The starting design is an antibody Fv modelled against a lipocalin-like domain-containing protein from Chitinibacter. Structures and outcomes alike are computed, and no statement about binding has been tested by experiment.

Target sequence: MNSNPFIGAWQLVSGEIAEPGEAIKPYNMNELQSRKVISAQSFSFVTLLRGAFYSAASGGYRFDQTSYTETPALASWGEMNGAEFTFTYRIAGDEWHNERFNAAGERVEYEIWRRVSA

Starting design: VH: QVHLEESGGGLVKPGGSLRLSCVASGFTFRSYEMSWIRQAPGKGLEWLSYIDFSGSSTSNADSMKGRFTISRDNARSSLYLQVHSLRVEDTAVYYCARGGNALVPDPHYFQHWGQGTLVTVSS VL: QSALTQPPSASGTPGQRVTISCSGSSSSGRIANLHWYQQLPGTAPKLLIYSNNERPSGVPDRFSGSRSGTSASLAISGLRSEDEADYYCAALDIVTLLWVFGTGTKVTVL

Here is the predicted structure of the unmutated complex.
């Protein structure tokens, strides 16, 4: 019955990010912590950096065989206006890999999440 | 495209005050440390002040302590410098500059700069 | 207190190699990685070299940086007229946690 592999709690294990025109760089995981909780209809996450609040959001999501899209309804960084954040994903066991690409086909974001007990 | 735009410069008398602003676009402002740097006419670059990603940690060059207050508004992607008790030697172009990305371990250079705003202090 | 000292000027003819030094004035262990900025006349500074010897995208490979101890060097090979600018080294002073810019070097193309 349940074909939704995203439901559950996830901890950020690693990631990389690039701003436009800049080299991709790995996160400093010694200082960054993030938890994502996914229900059947909703996502939420909280991210701390150096023990201080960095960001949080919640909203709806959808997925197909290769893509996972979040649509925040609430976000700490301001305007949502129907914005969507689409990743190419794969889930293998307890690991969820998300990648995001710019219009030129370059990877600008890569995250690895690991499933955790709620 | 990353863009930083300063404003709020102008002519002011000694002892006066100004509030400089810097509006950022084209990048995730809340992730970045920010600085103000100035350059007096015919002189070199002088770093003035730093603010971390959250706005909770700041530092100022020793010569500026007590007169300059840096702040930021992450929701508006804006950086500010409040400057008090201005002196003739504060005449300079004031630049905002994007520092390190706090999410990554690459902390200590200024890759993007605004075009600057001129502050002239004269009697 | 750390200071970064550069020669006030350097010059060369087109095609030559010009080298600019940057040296610490107090303690060899106080300065983190060194960075270099180019400032063309009438413009804002531009990052030229970061982390001692890395080039950001868009910077030609004729610009190179090196570092030994508290001394660093920017080299411009194949000098061109558009390289006429002021050049600044910079670093974080890890004892005071304050940024330090070098005194600046004006490069003239003869």
């Amino acid at each position: 019955m349940n074909s939704n592999p995203f439901i559950g709690a996830w901890q950020l294990v690693s990631g990389e990010i690039a701003e436009p025109g800049e080299a991709i760089k790995p996160y400093n995981m010694n200082e960054l912590q993030s938890r994502k909780v996914i229900s059947a209809q909703s996502f939420s996450f909280v991210t701390l950096l150096r023990g201080a609040f960095y960001s949080a959001a919640s909203g709806g999501y959808r997925f197909d065989q290769t893509s996972y899209t979040e649509t925040p309804a609430l976000a700490s960084w301001g305007e949502m206006n129907g914005a969507e954040f689409t990743f190419t994903y794969r889930i293998a066991g307890d690991e969820w890999h998300n990648e995001r690409f710019n219009a030129a086909g370059e990877r600008v974001e890569y995250e690895i999440w690991r499933r955790v007990s709620a | 495209q990353v863009h930083l735009e300063e404003s709020g410069g102008g002519l002011v008398k000694p002892g006066g005050s100004l509030r400089l602003s810097c509006v950022a676009s084209g990048f995730t402002f809340r992730s970045y440390e920010m600085s103000w740097i100035r350059q007096a006419p015919g002189k070199g670059l002088e770093w003035l002040s730093y603010i971390d990603f959250s706005g909770s940690s700041t530092s100022n060059a020793d010569s500026m302590k007590g007169r300059f207050t840096i702040s930021r508004d992450n929701a508006r992607s804006s950086l500010y410098l409040q400057v008090h008790s201005l002196r003739v030697e504060d005449t300079a172009v004031y630049y905002c500059a994007r520092g390190g990305n706090a999410l990554v371990p690459d902390p200590h250079y200024f890759q993007h700069w605004g075009q600057g705003t001129l502050v002239t202090v004269s009697s | 207190q750390s200071a970064l000292t550069q020669p006030p000027s350097a010059s060369g003819t087109p095609g030559q190699r010009v080298t600019i030094s940057c040296s610490g004035s107090s303690s060899s262990g106080r300065i983190a990685n060194l960075h270099w900025y180019q400032q063309l006349p009438g413009t804002a500074p531009k990052l030229l070299i970061y982390s001692n010897n890395e080039r950001p995208s868009g910077v030609p490979d004729r610009f190179s940086g090196s570092r030994s101890g508290t001394s660093a060097s920017l080299a411009i090979s194949g000098l061109r007229s558009e390289d006429e600018a002021d050049y600044y080294c910079a670093a974080l002073d890890i004892v005071t946690l304050l940024w330090v810019f070098g005194t600046g070097t004006k490069v003239t193309v003869l």

Numbering is sequential along each chain rather than following an antibody scheme. Binder residues are marked HC (heavy chain) or LC (light chain), and unmarked residues belong to the target.

The heavy chain forms the starting interface. Its CDR-H3 lies along the target loop from Lys25 to Asn28, with HC Leu103 reaching Tyr27, Leu32 and Tyr54. CDR-H1 and CDR-H2 meet Leu49, Tyr54, Trp77 and Glu19. Salt bridges join HC Glu33 to Arg50, HC Arg98 to Glu22 and HC Asp106 to Lys25. Each trial modifies the current lead and is compared with it.

## Trial 1: HC position 103

Mutating HC leucine 103 to tyrosine in CDR-H3 is computed to be unfavorable, and the starting design is kept. The leucine nestles against Tyr27, Leu32 and Tyr54 while its backbone hydrogen-bonds to that of Asn28. The variant cannot be placed reliably, so its contacts are unknown. A rigid aromatic ring with a hydroxyl may be too large for this hydrophobic site.

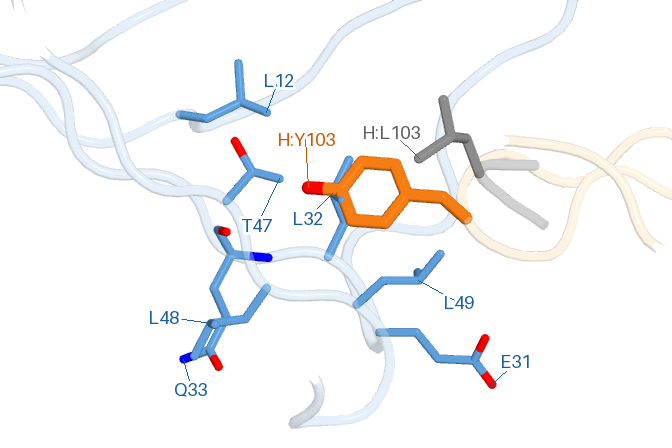
HC leucine 103 to tyrosine, overlaid on the earlier pose near Leu32, Thr47 and Leu49, with the old side chain gray, the new one orange and target residues blue. Only one of the repeated predictions is pictured each time, with dashes for its possible hydrogen bonds; the description keeps to bonds found in a majority of the models.

## Trial 2: HC position 105

With HC proline 105 changed to valine, predicted affinity rises sharply, and the variant becomes the current lead. The CDR-H3 proline only rests against Asn28. Valine keeps that contact, adds Pro26 and forms a main-chain hydrogen bond with it. Unlike proline, valine has an amide hydrogen to donate, which plausibly explains much of the gain. The backbone of HC Thr28 also acquires a bond to Glu19.

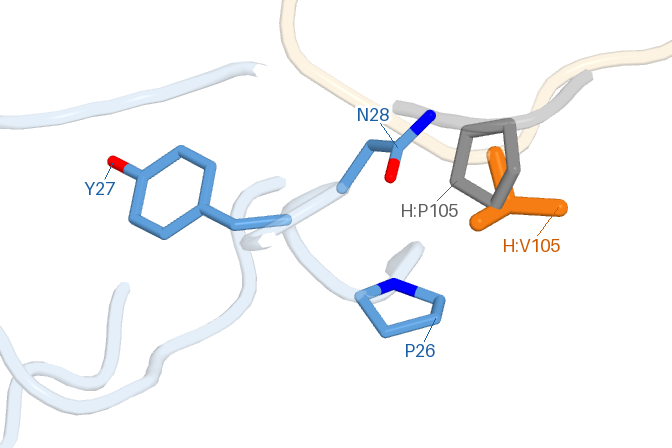
HC proline 105 to valine, beside Pro26, Tyr27 and Asn28.

## Trial 3: HC position 33

The mutation of HC glutamate 33 to aspartate is expected to give a stronger binder and is carried forward. Both acids form a salt bridge from CDR-H1 to Arg50, so the contacts do not explain the difference. The shorter side chain may hold its charge in place with less loss of flexibility.

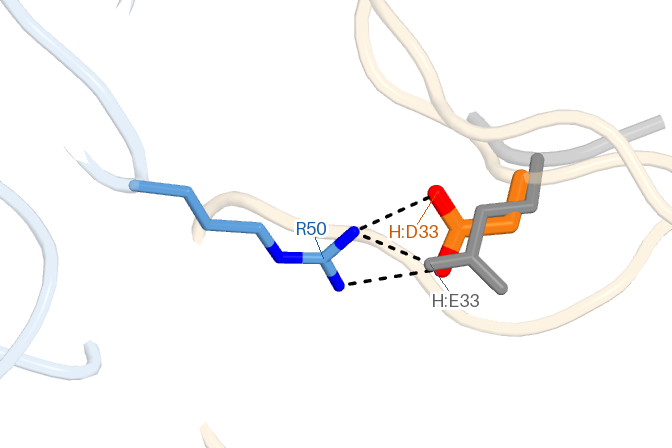
HC glutamate 33 to aspartate, with Arg50.

## Trial 4: HC position 31

Changing HC serine 31 to arginine in CDR-H1 is inferior by the score and is not adopted. Serine lies against Tyr54. Arginine does too, adding a hydrogen bond to it and a salt bridge with Glu19, while HC Arg30 also bonds to Tyr54. These additions do not account for the decline, although new polar contacts do not always repay the cost of displacing water.

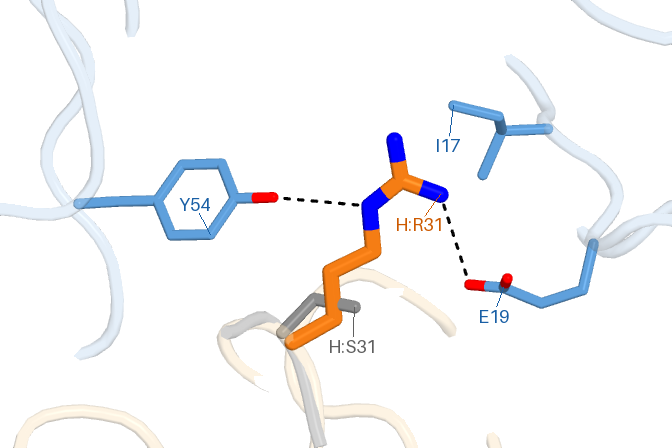
HC serine 31 to arginine, near Ile17, Glu19 and Tyr54.

## Trial 5: HC positions 27 and 53

Together, HC phenylalanine 27 to arginine and HC phenylalanine 53 to glutamine make predicted affinity fall steeply, and both are discarded. In CDR-H1, HC Phe27 leans on Glu19, whereas the arginine merely grazes Trp77, Gly78 and Glu79. In CDR-H2, HC Phe53 covers Leu49, Arg50 and Tyr54, of which glutamine retains only Leu49. The pose shifts, separating HC Thr28 from Glu19 and HC Arg30 from Trp77. Lost aromatic packing is a likely cause, but neither mutation can be blamed individually.

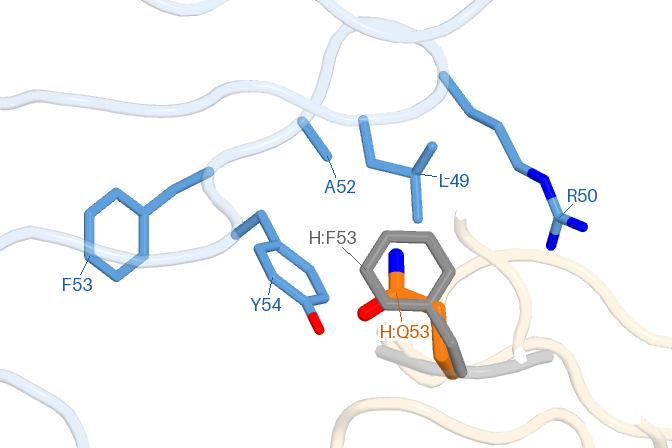
HC phenylalanine 53 to glutamine, beside Leu49, Arg50 and Tyr54.

## Trial 6: HC position 104

A much weaker binder is expected from HC valine 104 to proline, so the current lead stands. Valine fits against Lys25, Pro26 and Tyr27, while the proline meets Ala52 in a different pose. Its ring restricts the backbone and may prevent CDR-H3 from following the target loop.

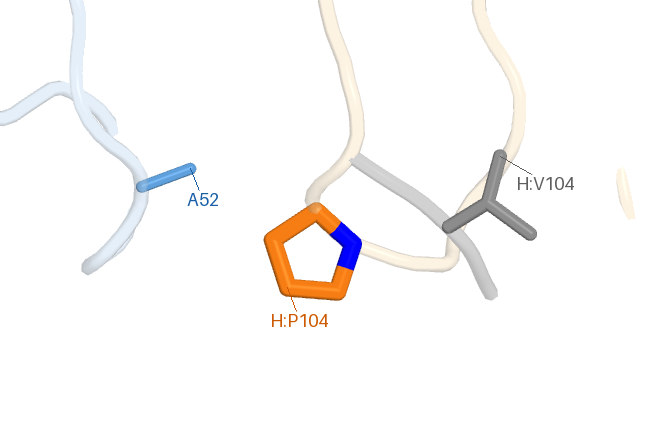
HC valine 104 to proline, with the old binder superposed on the new pose and Ala52 drawn.

## Trial 7: HC position 98

Predicted affinity falls when HC arginine 98, at the base of CDR-H3, becomes lysine, and the arginine is retained. Its salt bridge with Glu22 gives way to a marginal contact with Glu19. Hydrogen bonds appear from HC Ser31 to Tyr54, HC Tyr50 to Arg50 and HC Asn101 to Glu19, but HC Thr28 releases Glu19 and HC Ala102 leaves Leu49. Since the charge is unchanged, the reach and shape of the guanidinium group seem to matter.

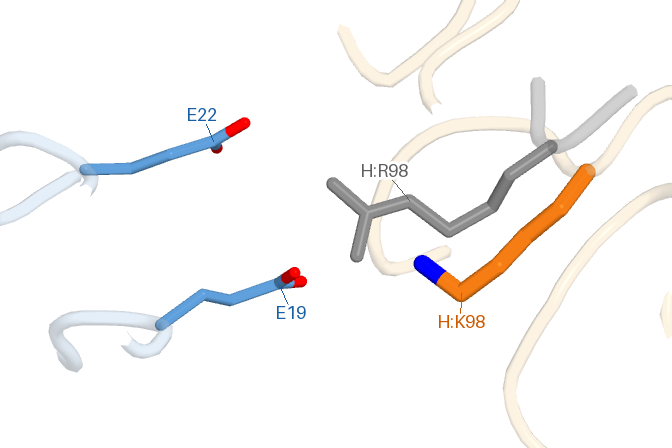
HC arginine 98 to lysine, with Glu19 and Glu22.

## Trial 8: HC position 106

HC aspartate 106 to tryptophan in CDR-H3 is computed to be highly unfavorable and is set aside. The salt bridge with Lys25 is exchanged for packing against Lys25 and Pro26. Nearby, HC Val104 loses Tyr27 and HC Val105 loses its main-chain bond to Pro26. The bulky indole appears to disturb its neighbors in addition to removing a complementary charge.

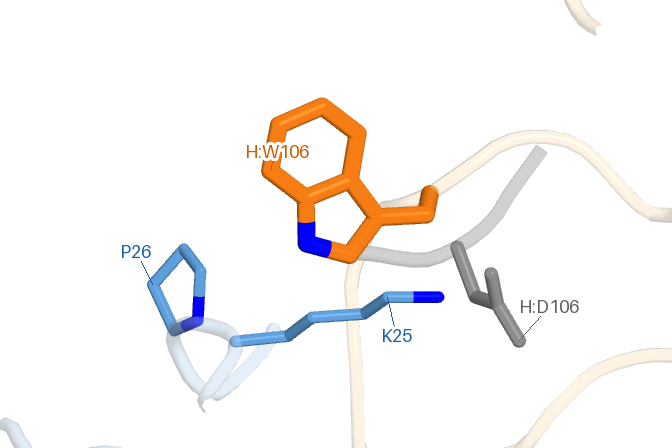
HC aspartate 106 to tryptophan, beside Lys25 and Pro26.

## Trial 9: HC position 26

Replacing HC glycine 26 with proline leaves predicted affinity essentially unchanged, and the current lead is kept. Either residue only brushes Pro20, which suggests that this edge of CDR-H1 tolerates a stiffer backbone without profiting from it.

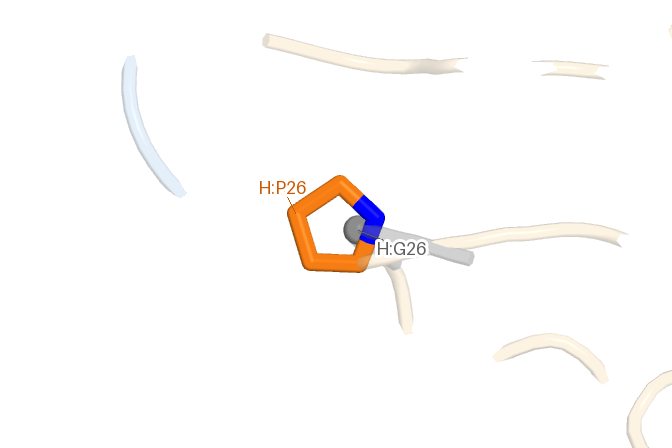
HC glycine 26 to proline, with no target residue near enough to draw.

## Trial 10: HC positions 27 and 33

The pairing of HC phenylalanine 27 to leucine with HC aspartate 33 to asparagine is far inferior by the score, and neither is kept. The original CDR-H1 residues pack against Glu19 and form a salt bridge with Arg50, respectively, while the variant has no dependable pose. Asparagine preserves the size of aspartate but not its charge, so it cannot form that bridge. The loss of the phenylalanine ring may also contribute.

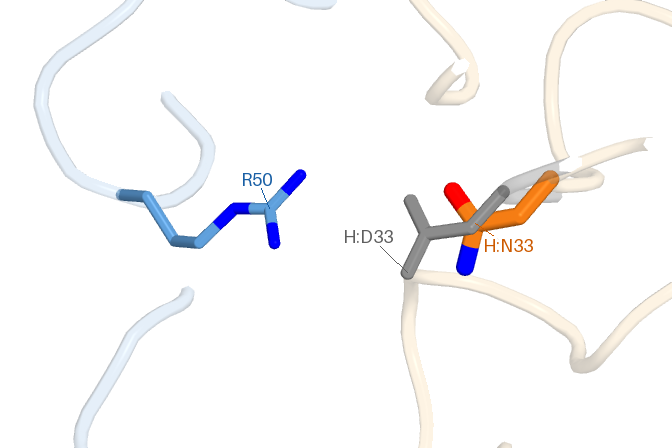
HC aspartate 33 to asparagine, with Arg50.

## Trial 11: HC positions 30 and 50

Combining HC arginine 30 to phenylalanine with HC tyrosine 50 to proline is expected to yield a much weaker binder, and the pair is dropped. The phenylalanine keeps the arginine's CDR-H1 contacts with Tyr54 and Trp77 and adds Ser55, while HC Ser31 gains a bond to Tyr54. In CDR-H2, the tyrosine's faint contact with Arg50 disappears. HC Phe53 also loses Arg50, and HC Ala102 and HC Leu103 lose Leu49. Proline may distort the strand supporting CDR-H2, although the two effects are not separated.

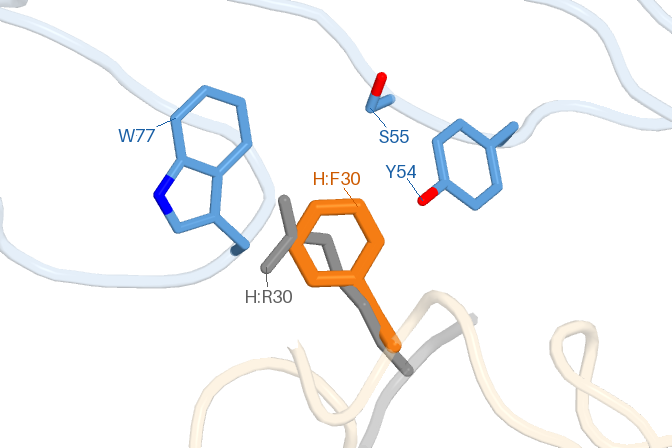
HC arginine 30 to phenylalanine, near Tyr54, Ser55 and Trp77.

## Trial 12: HC positions 31 and 99

HC serine 31 to arginine, now accompanied by HC glycine 99 to leucine, is superior by the score, and this variant becomes the current lead. The arginine extends the serine's contact with Tyr54 to Trp77, without the Glu19 salt bridge seen in trial 4. Neither residue at HC position 99, in CDR-H3, touches the target consistently. HC Tyr50 gains a hydrogen bond to Arg50, HC Phe53 trades Arg50 for the target's Ala52 and Phe53, and HC Thr28 releases Glu19.

Because the arginine alone was unfavorable, the leucine probably helps indirectly, perhaps by shaping the loops. Whether it would help without the arginine is untested.

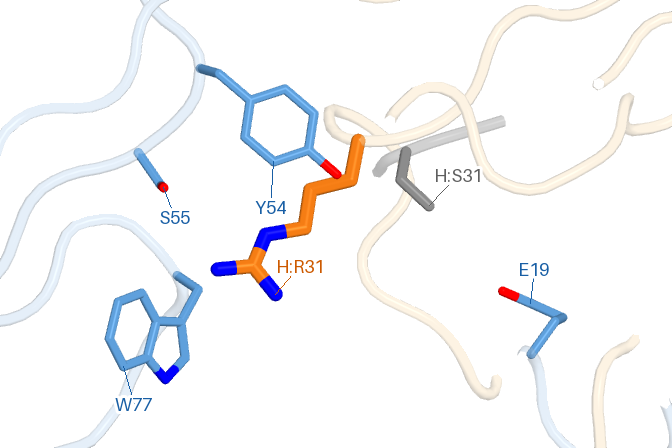
HC serine 31 to arginine, with Glu19, Tyr54, Ser55 and Trp77.

## Trial 13: HC positions 102 and 103

Predicted affinity falls with HC alanine 102 to valine plus HC leucine 103 to aspartate, so both are left behind. The alanine skims Leu49 and Arg50, while the leucine sits among Tyr27, Leu32, Leu49 and Tyr54 and bonds to the Asn28 backbone. The variant adopts another pose, in which neither CDR-H3 position maintains contact. A carboxylate is poorly suited to this hydrophobic patch, though the valine may share responsibility.

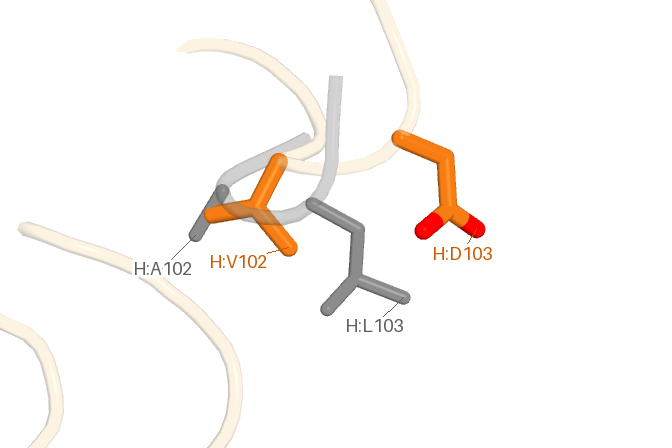
HC alanine 102 to valine and HC leucine 103 to aspartate, with the old binder superposed on the new pose and no target residue close enough to draw.

## Trial 14: LC position 51

Mutating LC serine 51 to arginine in CDR-L2 is computed to be strongly unfavorable, and the serine stays. Its hydroxyl hydrogen-bonds to Lys25, whereas arginine finds no lasting partner and the pose changes. A long cation beside this lysine would plausibly bring both crowding and repulsion.

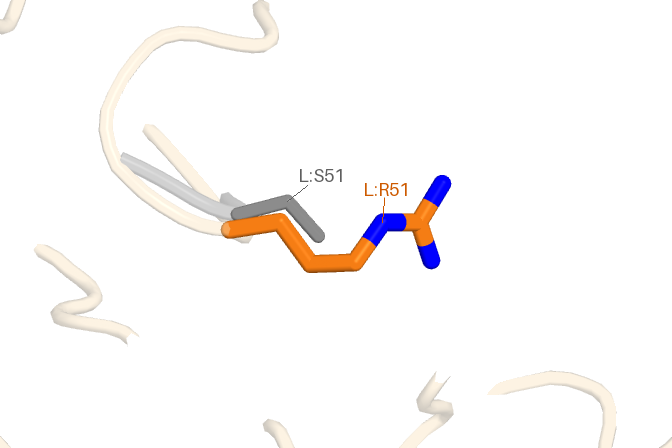
LC serine 51 to arginine, with the old binder superposed on the new pose and no target residue within drawing range.

## Trial 15: HC position 102

HC alanine 102 to serine is expected to make a weaker binder and is not retained. Both residues lightly touch Leu49 and Arg50, and serine also brushes Tyr54. HC Thr28 gains contact with Trp77, but HC Tyr50 loses its hydrogen bond to Arg50. That loss, or an unpaired hydroxyl near a hydrophobic surface, may underlie the decline.

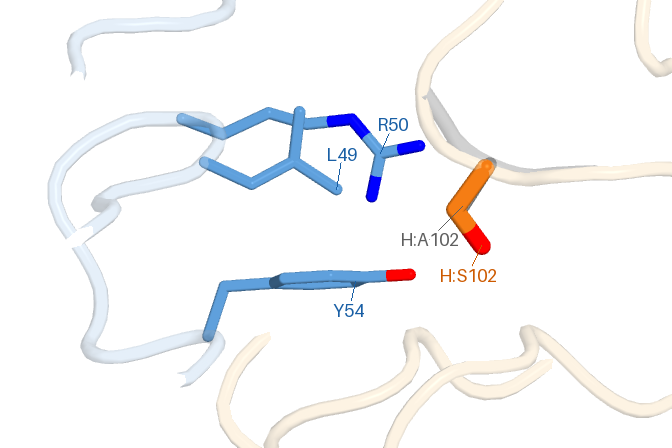
HC alanine 102 to serine, near Leu49, Arg50 and Tyr54.

## Trial 16: HC position 104

With HC valine 104 mutated to arginine, predicted affinity falls markedly, and the current lead is unchanged. Valine packs against Lys25 and Pro26, but arginine scarcely reaches the target's Phe53 in an altered pose. Its size and its charge near Lys25 may both interfere. Taken with trial 6, this suggests a need for a compact nonpolar residue that leaves the backbone free to follow the target loop.

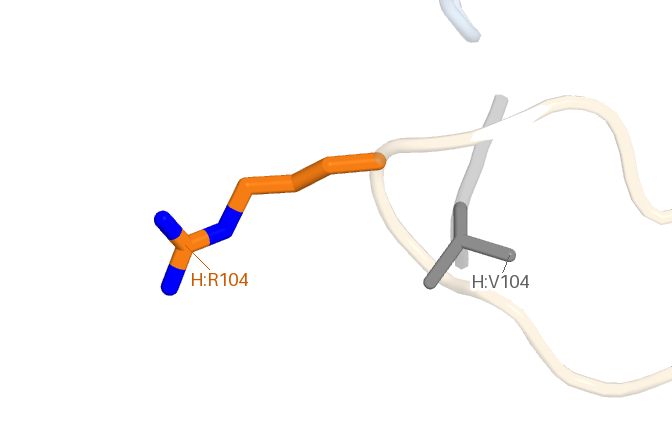
HC valine 104 to arginine, with the old binder superposed on the new pose and no target residue near enough to draw.

## The final design and the target's preferences

The best design overall comes from trial 12 and carries HC Arg31, HC Asp33, HC Leu99 and HC Val105. Its interface is predicted with confidence, and it is expected to be a much stronger binder than the starting design.

Final design: VH: QVHLEESGGGLVKPGGSLRLSCVASGFTFRRYDMSWIRQAPGKGLEWLSYIDFSGSSTSNADSMKGRFTISRDNARSSLYLQVHSLRVEDTAVYYCARLGNALVVDPHYFQHWGQGTLVTVSS VL: QSALTQPPSASGTPGQRVTISCSGSSSSGRIANLHWYQQLPGTAPKLLIYSNNERPSGVPDRFSGSRSGTSASLAISGLRSEDEADYYCAALDIVTLLWVFGTGTKVTVL

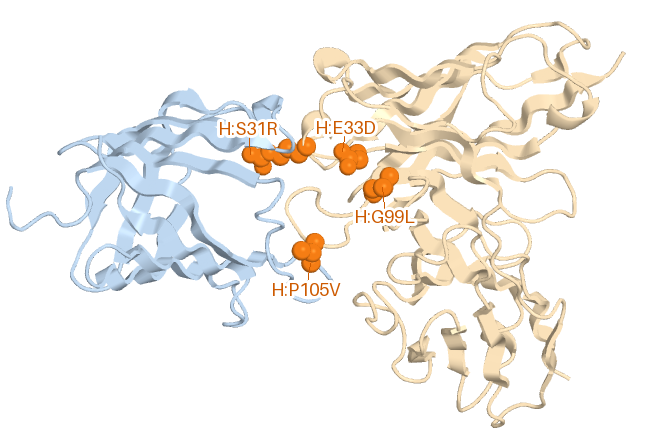
The final complex, with the target pale blue, the binder pale orange and the side chains that differ from the start shown as orange spheres.

The predictions favor a CDR-H3 that follows the target from Lys25 to Asn28 through main-chain hydrogen bonds and aliphatic packing. HC Leu103 fills the hydrophobic patch, HC Val104 rests on the loop, and HC Val105 bonds to the Pro26 backbone. On the adjoining surface, HC Phe53 supplies an aromatic ring for Leu49 and Tyr54, and HC Arg30 and HC Arg31 cover Trp77. The latter arginine is favored only in company with HC Leu99.

Around this core, the models prefer a short acid at HC position 33 for Arg50. They favor arginine at HC position 98, which pairs with Glu22 at the start and Glu19 in the final design. Near Lys25, they prefer the small polar residues HC Asp106 and LC Ser51.

The changes to avoid, by these predictions, are large side chains at HC positions 103, 104 and 106, positive charge beside Lys25, proline at HC position 104 or 105, and a hydroxyl at HC position 102. Replacing HC Phe27, HC Phe53 or HC Tyr50, or neutralizing HC Asp33, also looks risky, although these changes were tried only in pairs.